Engineer: A tryptophan sits at one end of this site on bacterial 2-C-methyl-D-erythritol 2,4-cyclodiphosphate synthase, beside a stretch of beta sheet.

The target sequence is: MAKEVRIGHSFDAHRFRRGRKLILGGVEIPHDKGLAGHSDADAVLHALINAILGAMAEGDIGTHFPDSDPAYKNIASTELLKKVLQIAARKGFKLVNVDVTLVTQQPKLSPHYLGMRKSVAKLCRVAENRISIKAATTEKLGWTGTGKGMAANALVLLSR

The starting minibinder, 64 residues long, is: GELSEEEEAENKARAAVLRQQIRRTEAMIRALRRQGGSEENVRKILRLIKEATQLHFQLLKVMP

Predicted starting complex, target first:
Amino acid sequence: MAKEVRIGHSFDAHRFRRGRKLILGGVEIPHDKGLAGHSDADAVLHALINAILGAMAEGDIGTHFPDSDPAYKNIASTELLKKVLQIAARKGFKLVNVDVTLVTQQPKLSPHYLGMRKSVAKLCRVAENRISIKAATTEKLGWTGTGKGMAANALVLLSR
Amino acid sequence: GELSEEEEAENKARAAVLRQQIRRTEAMIRALRRQGGSEENVRKILRLIKEATQLHFQLLKVMP
């Protein structure tokens, strides 16, 4: 019996902001700026959440957790991921693998790949070899290249 | 670095084309998702996601 396979993707942009911690994949990354947003602005988790919802054709993060709803004010991105994983589980989906690419000129993220990967695997309750997190630059071109923010691209595979 | 007026105009025109291509590609993905999870549709969606990812990355390079 062939398993049903669903593929989700996302692409998000986040502006840098001084005076905030940089949280990526649930891990604090040393840097003099964090990301702007209503939540902790975790670009890895936001991209992952949107990709999971997309795979299930369940809309996006804003559909499920609107900024206008005070229940979600200041909520941690890990809590949003937990809720989305519960939706996936209720529909019988399992998370097969995750591939995240962050696009930023600074900070250098390669020392943190394993920590983020381990953190996300724990949050998703999957083996570490199902999670890939990496970064690229645009070689100083465009807004990510001049340090105004970072982008996140996520790809997920679900099965049931 | 600072871009010339000509380079800025080229980047703006390039960005407009890329945004239109992204909109078309994402719409095709959404339409295929509504048709269900046949193996053929999954393969088409994968090809389109690859295109969308490449287009998004190029857009990052030209947006100030």

Analyst: All structures here are computed, and the binding outcomes are judged from their interfaces rather than measured.

Engineer: What happens with proline in place of the binder's Leu3?

Analyst: Leu3 lies in a loop with no steady target contact. Predicted binding is about the same, so the start remains the running best. Proline makes no steady contact either.

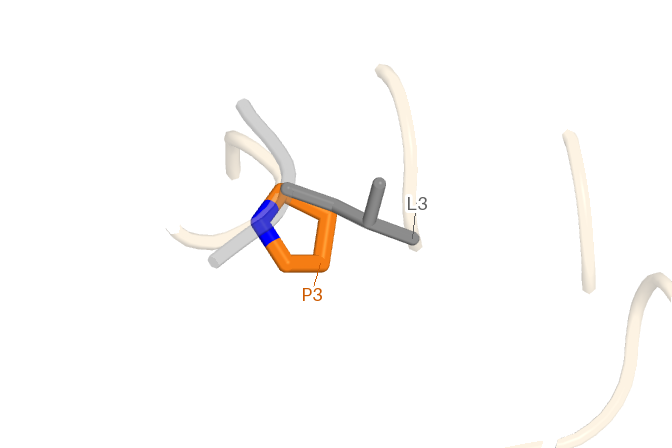
Proline in place of Leu3, with the old side chain gray and the new orange; target residues, otherwise blue, are too distant to appear. These views use one predicted model apiece and draw its polar contacts as dashes; a bond that most other predictions lack is treated as absent in the text.

Engineer: And histidine in place of Ile29?

Analyst: Ile29, on the first helix, rests against the target's His9. The change is predicted to destabilize the complex greatly. Histidine only grazes target Ile7 and His9, and binder Glu26 and Arg33 lose their hydrogen bonds, though Thr53 gains one. A polar ring probably fits poorly here.

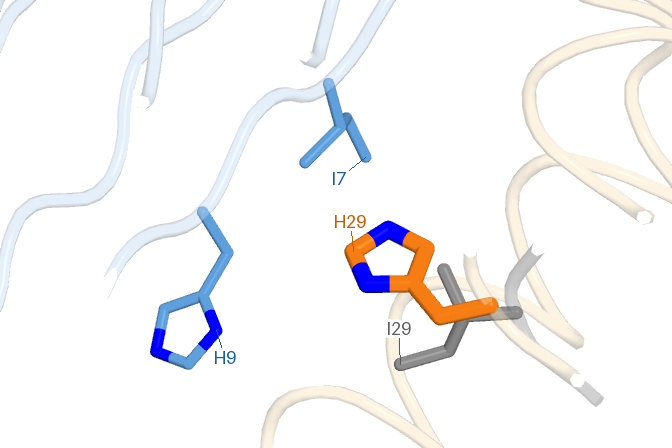
Histidine in place of Ile29, with target Ile7 and His9.

Engineer: What about phenylalanine in place of Leu60 and arginine in place of Lys61?

Analyst: Both are on the second helix. Leu60 nestles among target Phe11, Val103, Thr138, Trp143 and Ala151; Lys61 touches Thr138 and Leu141 and shares a backbone hydrogen bond with Gly142. This design comes out far behind in the prediction. Both positions lose Thr138, and the Gly142 bond disappears. Added bulk may displace the helix end, but either change could be responsible.

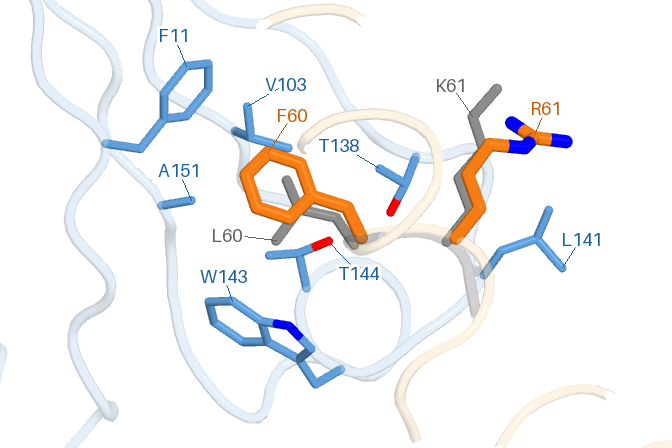
Phenylalanine in place of Leu60 and arginine in place of Lys61, with target Phe11, Thr138, Leu141 and Trp143.

Engineer: Glutamine in place of Arg33, with phenylalanine in place of Thr53?

Analyst: Arg33, on the first helix, hydrogen-bonds to the target's Ile7 backbone and touches Gly54; Thr53, on the second, just brushes target Asn153. The pair is predicted to improve binding and becomes the running best. Gln33 keeps both contacts and adds a hydrogen bond to the Gly54 backbone, while Phe53 settles against Asn153. The extra bond, fuller packing or both may help.

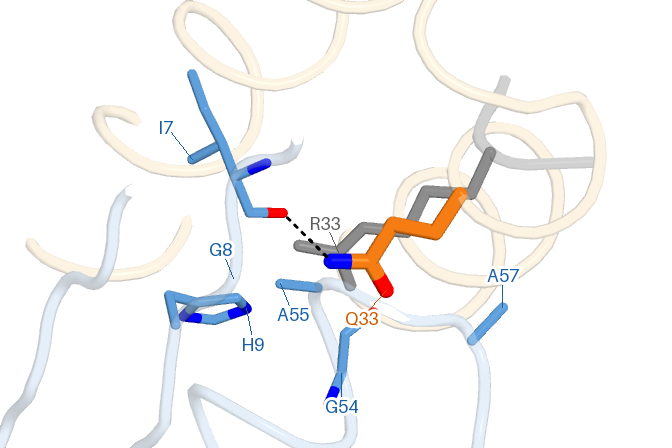
Glutamine in place of Arg33, with target Ile7 and Gly54.

Engineer: From there, glycine in place of Glu26 and tyrosine in place of Lys61?

Analyst: Glu26 hydrogen-bonds to target His9, and Lys61 meets target Thr138, Leu141 and Gly142. The prediction puts this design behind. Gly26 has no steady contact, and Tyr61 keeps the packing but loses the Gly142 bond. Those losses may matter, as may glycine's tendency to loosen a helix.

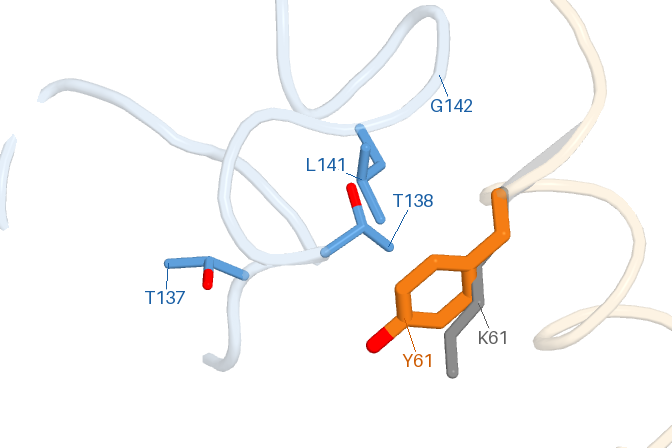
Tyrosine in place of Lys61, with target Thr138, Leu141 and Gly142.

Engineer: How does alanine in place of Ile49 fare?

Analyst: Ile49, on the second helix, lies against target His9 and Leu155. Alanine is predicted to stabilize the complex and is carried forward. It touches only His9, while binder Phe53 gains target Phe11 and Thr101, and binder Val42 gains Val5. A smaller side chain seems to let this helix settle onto the sheet, even though binder Glu26 and Ile29 lose His9.

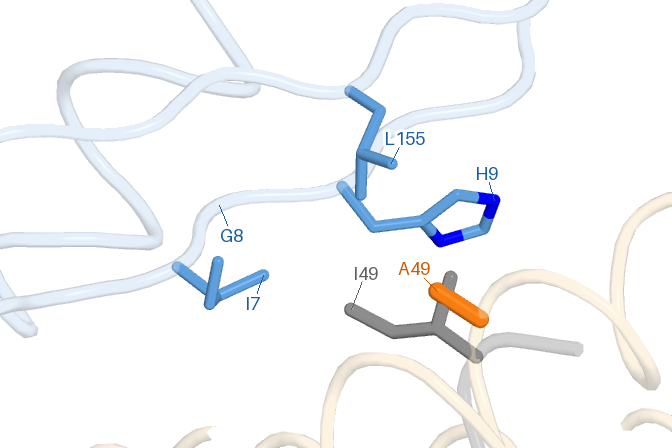
Alanine in place of Ile49, with target His9 and Leu155.

Engineer: Glutamate in place of Leu60, plus methionine in place of Pro64?

Analyst: Leu60 now contacts target Phe11, Val103, Trp143, Thr144 and Ala151; Pro64, in the binder's tail, skims Trp143 and Lys148. The changes are predicted to impair binding severely. Glu60 retains only the Phe11 packing, although its backbone bonds to Trp143 and that of Met64 to Lys148. Putting a charge in a hydrophobic patch is the likely cost.

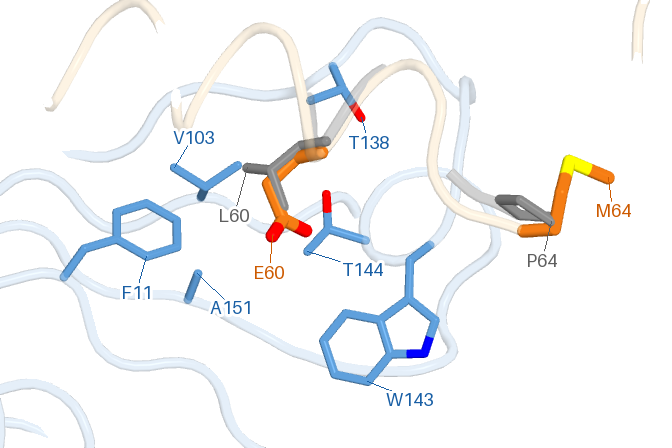
Glutamate in place of Leu60 and methionine in place of Pro64, with target Phe11, Val103 and Trp143.

Engineer: And asparagine in place of His56?

Analyst: His56, on the second helix, leans on target Phe11. The prediction is level, so histidine stays. Asparagine also reaches Phe11, suggesting that a ring is unnecessary here. Binder Glu26 and Ile29 regain target His9 without evident benefit.

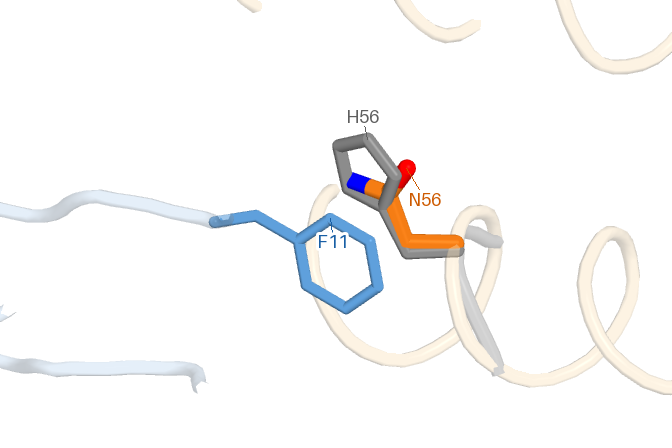
Asparagine in place of His56, with target Phe11.

Engineer: What of glutamate in place of Phe57 and isoleucine in place of Met63?

Analyst: Phe57 covers target Val103 and Thr138, and Met63 shares a backbone hydrogen bond with target Trp143. This design is predicted to destabilize the complex greatly. Glu57 has no lasting contact, whereas Ile63 keeps the bond and adds packing against Trp143. That points to the lost aromatic ring, without isolating it.

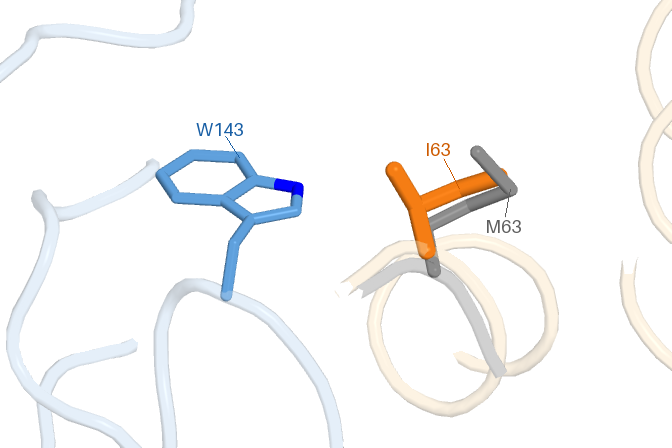
Isoleucine in place of Met63, with target Trp143.

Engineer: Arginine in place of Met63, with valine in place of Pro64?

Analyst: Met63 has that backbone bond, and Pro64 lightly touches target Trp143 and Lys148. Predicted binding hardly moves, and neither change is kept. Both new residues lack steady contacts, while binder Leu60 picks up target Thr138. The tail apparently contributes little.

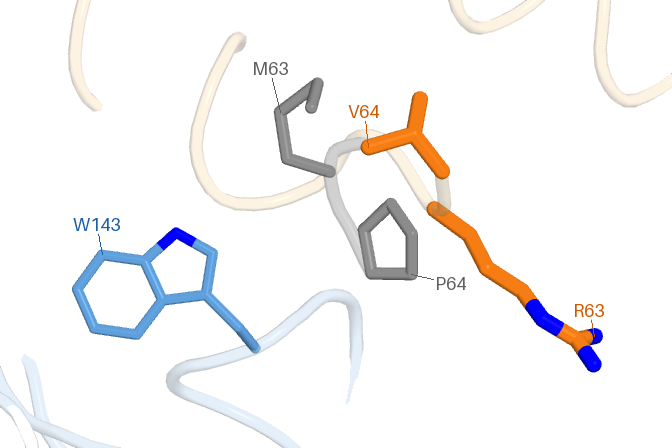
Arginine in place of Met63 and valine in place of Pro64, with target Trp143.

Engineer: What does tryptophan in place of Ala49 do?

Analyst: Ala49 sits against target His9. Tryptophan comes out far behind in the prediction. It reaches His9 and Leu155, but binder Phe53 loses target Phe11 and Val103. The large ring probably props the helix away from the sheet.

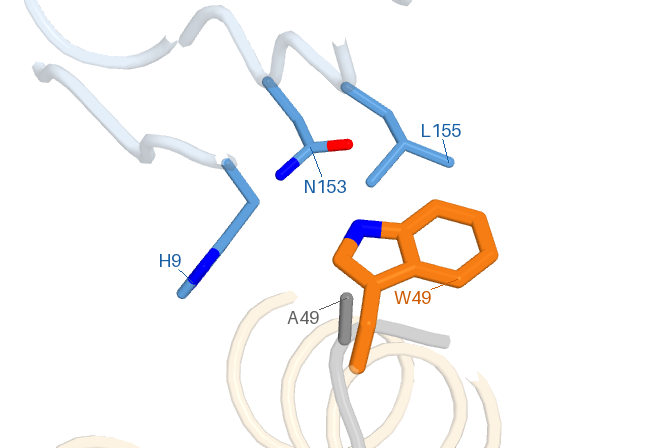
Tryptophan in place of Ala49, with target His9, Asn153 and Leu155.

Engineer: Serine in place of Ala52 and tyrosine in place of Leu60?

Analyst: Ala52 grazes target His9, and Leu60 occupies the patch around target Phe11 and Trp143. Together the changes are predicted to impair binding. Ser52 still only grazes His9, Tyr60 loses Phe11, and binder Phe53 loses target Val103. Tyrosine may be too large for leucine's space, though serine could contribute.

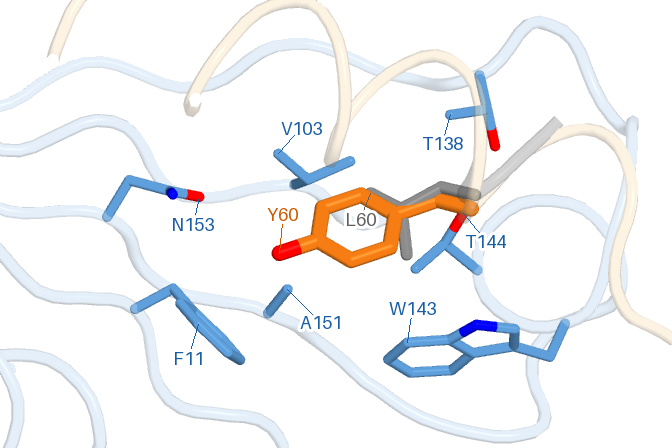
Tyrosine in place of Leu60, with target Phe11, Val103 and Trp143.

Engineer: And valine in place of Ala16?

Analyst: Ala16, on the first helix, has no steady target contact. The prediction is essentially unchanged, and the running best stands. Valine likewise stays clear of the interface.

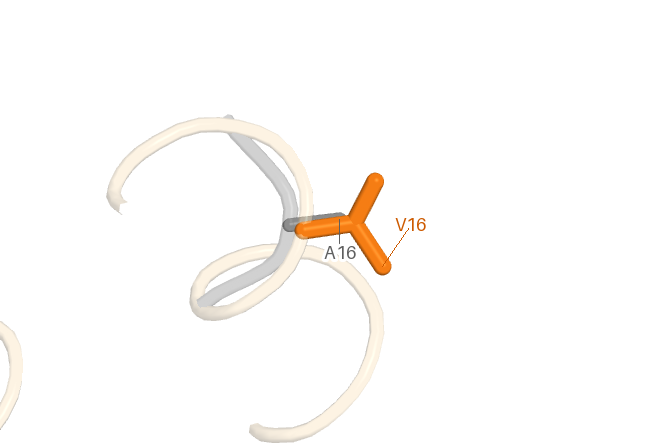
Valine in place of Ala16, with no target residue near enough to draw.

Engineer: How about asparagine in place of Phe53 and leucine in place of Met63?

Analyst: Phe53 spans target Phe11, Thr101, Val103 and Asn153; Met63 bonds to the target's Trp143 backbone. The design falls behind in the prediction. Leu63 preserves that bond, but Asn53 merely brushes target His9 and Asn153. Losing the ring's broad cover of the sheet is the likelier cause.

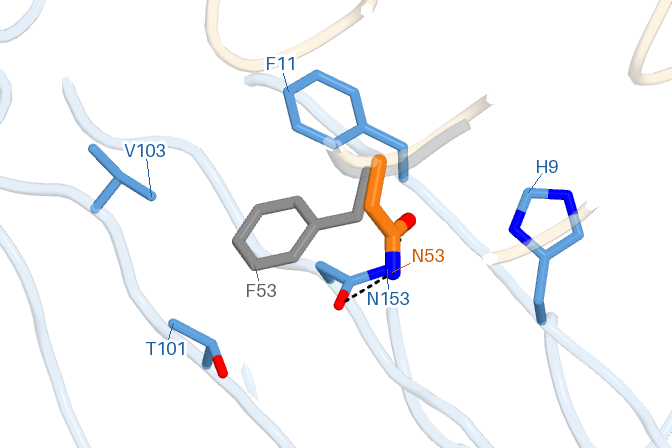
Asparagine in place of Phe53, with target His9, Phe11, Thr101, Val103 and Asn153.

Engineer: Alanine in place of Val42, with valine in place of Ile45?

Analyst: Early in the second helix, both touch target Ile7, and Val42 also meets Val5. The pair is predicted to stabilize the complex and joins the running best. Ala42 keeps Val5, Val45 keeps Ile7, and binder Leu46 gains target Leu155. Farther along, binder Leu60 trades packing against Trp143 and Ala151 for a backbone bond to Trp143, which binder Met63 now rests against. Trimming may reseat the helix, though neither change can be credited alone.

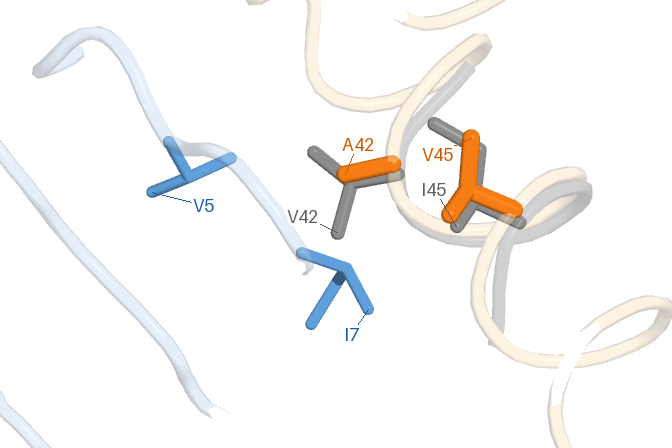
Alanine in place of Val42 and valine in place of Ile45, with target Val5 and Ile7.

Engineer: And glutamine in place of Pro64?

Analyst: The Pro64 backbone now hydrogen-bonds to target Lys148. The designs are about even in the prediction, so proline stays. Glutamine makes the same bond, which presumably needs no particular side chain.

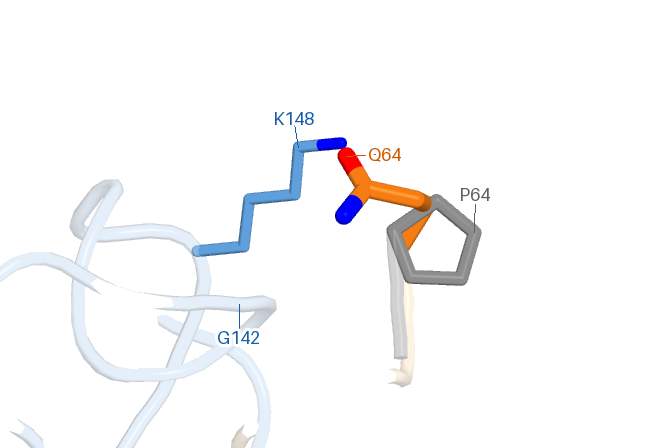
Glutamine in place of Pro64, with target Gly142 and Lys148.

Engineer: Glycine in place of Ala49 and leucine in place of Phe53?

Analyst: Ala49 touches target His9, while Phe53 covers target Phe11, Thr101, Val103 and Asn153. This combination is predicted to impair binding. Gly49 scarcely reaches the target, and Leu53 meets His9, Asn153 and Leu155, leaving the ring's other partners. Reduced cover of the sheet or glycine's flexibility could explain it.

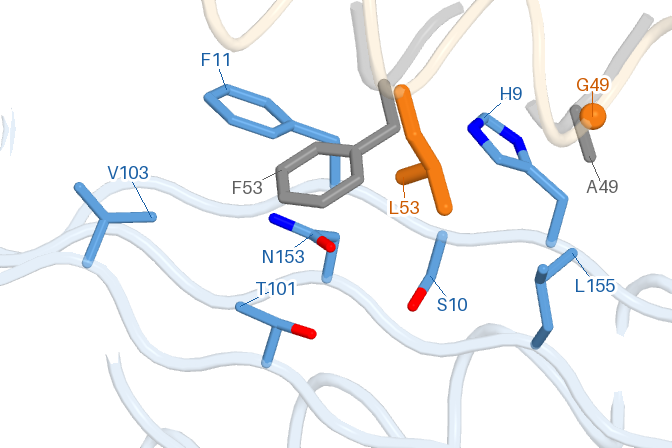
Glycine in place of Ala49 and leucine in place of Phe53, with target His9, Phe11, Asn153 and Leu155.

Engineer: What about valine in place of Ala16 together with glutamine in place of Met28?

Analyst: Neither first-helix residue has a steady target contact. Predicted binding stays much the same, and the running best is retained. The replacements make no steady contact either, which probably explains the tolerance.

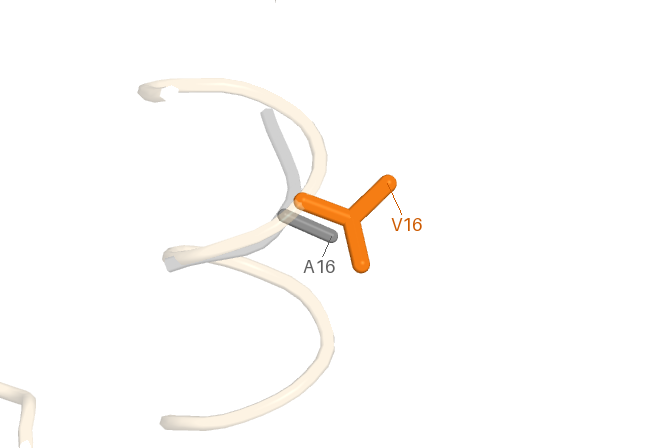
Valine in place of Ala16, with no target residue close enough to show.

Engineer: And tyrosine in place of Ala49?

Analyst: Ala49 still rests on target His9. Tyrosine is predicted to destabilize the complex sharply. It touches target Ile7, Gly8, His9 and Leu155, but binder Gln33, Leu46 and Phe53 lose packing against Gly54, Leu155 and Val103 respectively. Like tryptophan, it seems to gain contacts by wedging its neighbours away.

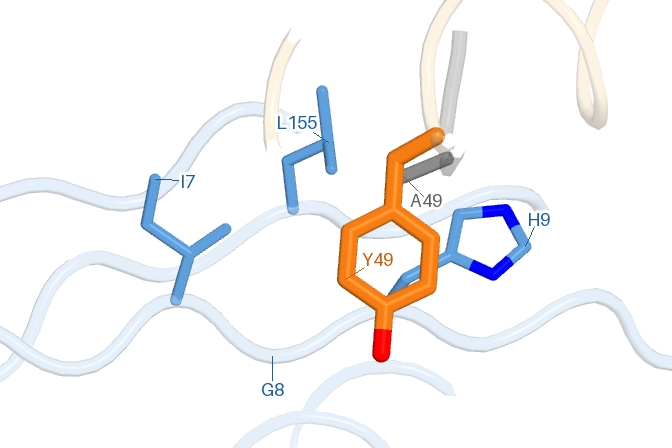
Tyrosine in place of Ala49, with target Ile7, Gly8, His9 and Leu155.

Engineer: Which design is best overall?

Analyst: The one carrying Gln33, Ala42, Val45, Ala49 and Phe53. It comes out far ahead of the start in the prediction, with a confidently modelled interface.

Its sequence is: GELSEEEEAENKARAAVLRQQIRRTEAMIRALQRQGGSEENARKVLRLAKEAFQLHFQLLKVMP

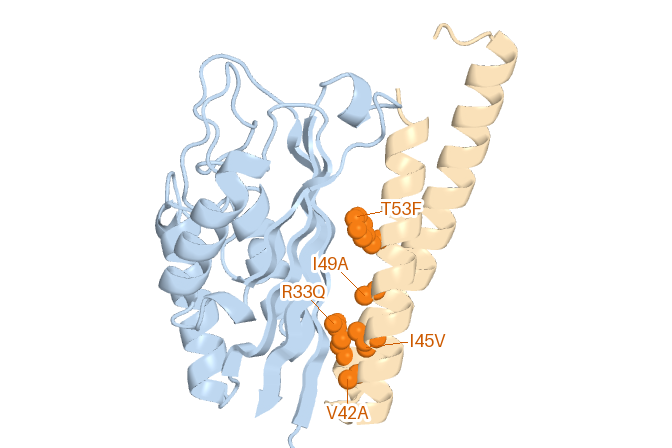
The final complex, with the target pale blue, the binder pale orange and side chains that differ from the start as orange spheres.

Engineer: So what does this target want from a binder?

Analyst: The predictions favor a helix lying closely along the sheet, with compact side chains at one end and larger hydrophobic ones beyond. Binder Ala42, Val45 and Ala49 suit target Val5, Ile7 and His9, with Leu46 reaching Leu155. Phenylalanines at binder positions 53 and 57 and leucine at 60 cover the surface around target Phe11 and Val103, while binder Gln33 offers an amide to the target's backbone. Among these, only Ala49 has support from changes made singly.

Binder positions 3, 16, 28, 56, 63 and 64 appear tolerant of the replacements seen. The predictions argue against bulky residues at 49 and histidine at 29, and, from paired changes, against glutamate at 57 or 60, aromatic rings at 60, and giving up the ring at 53.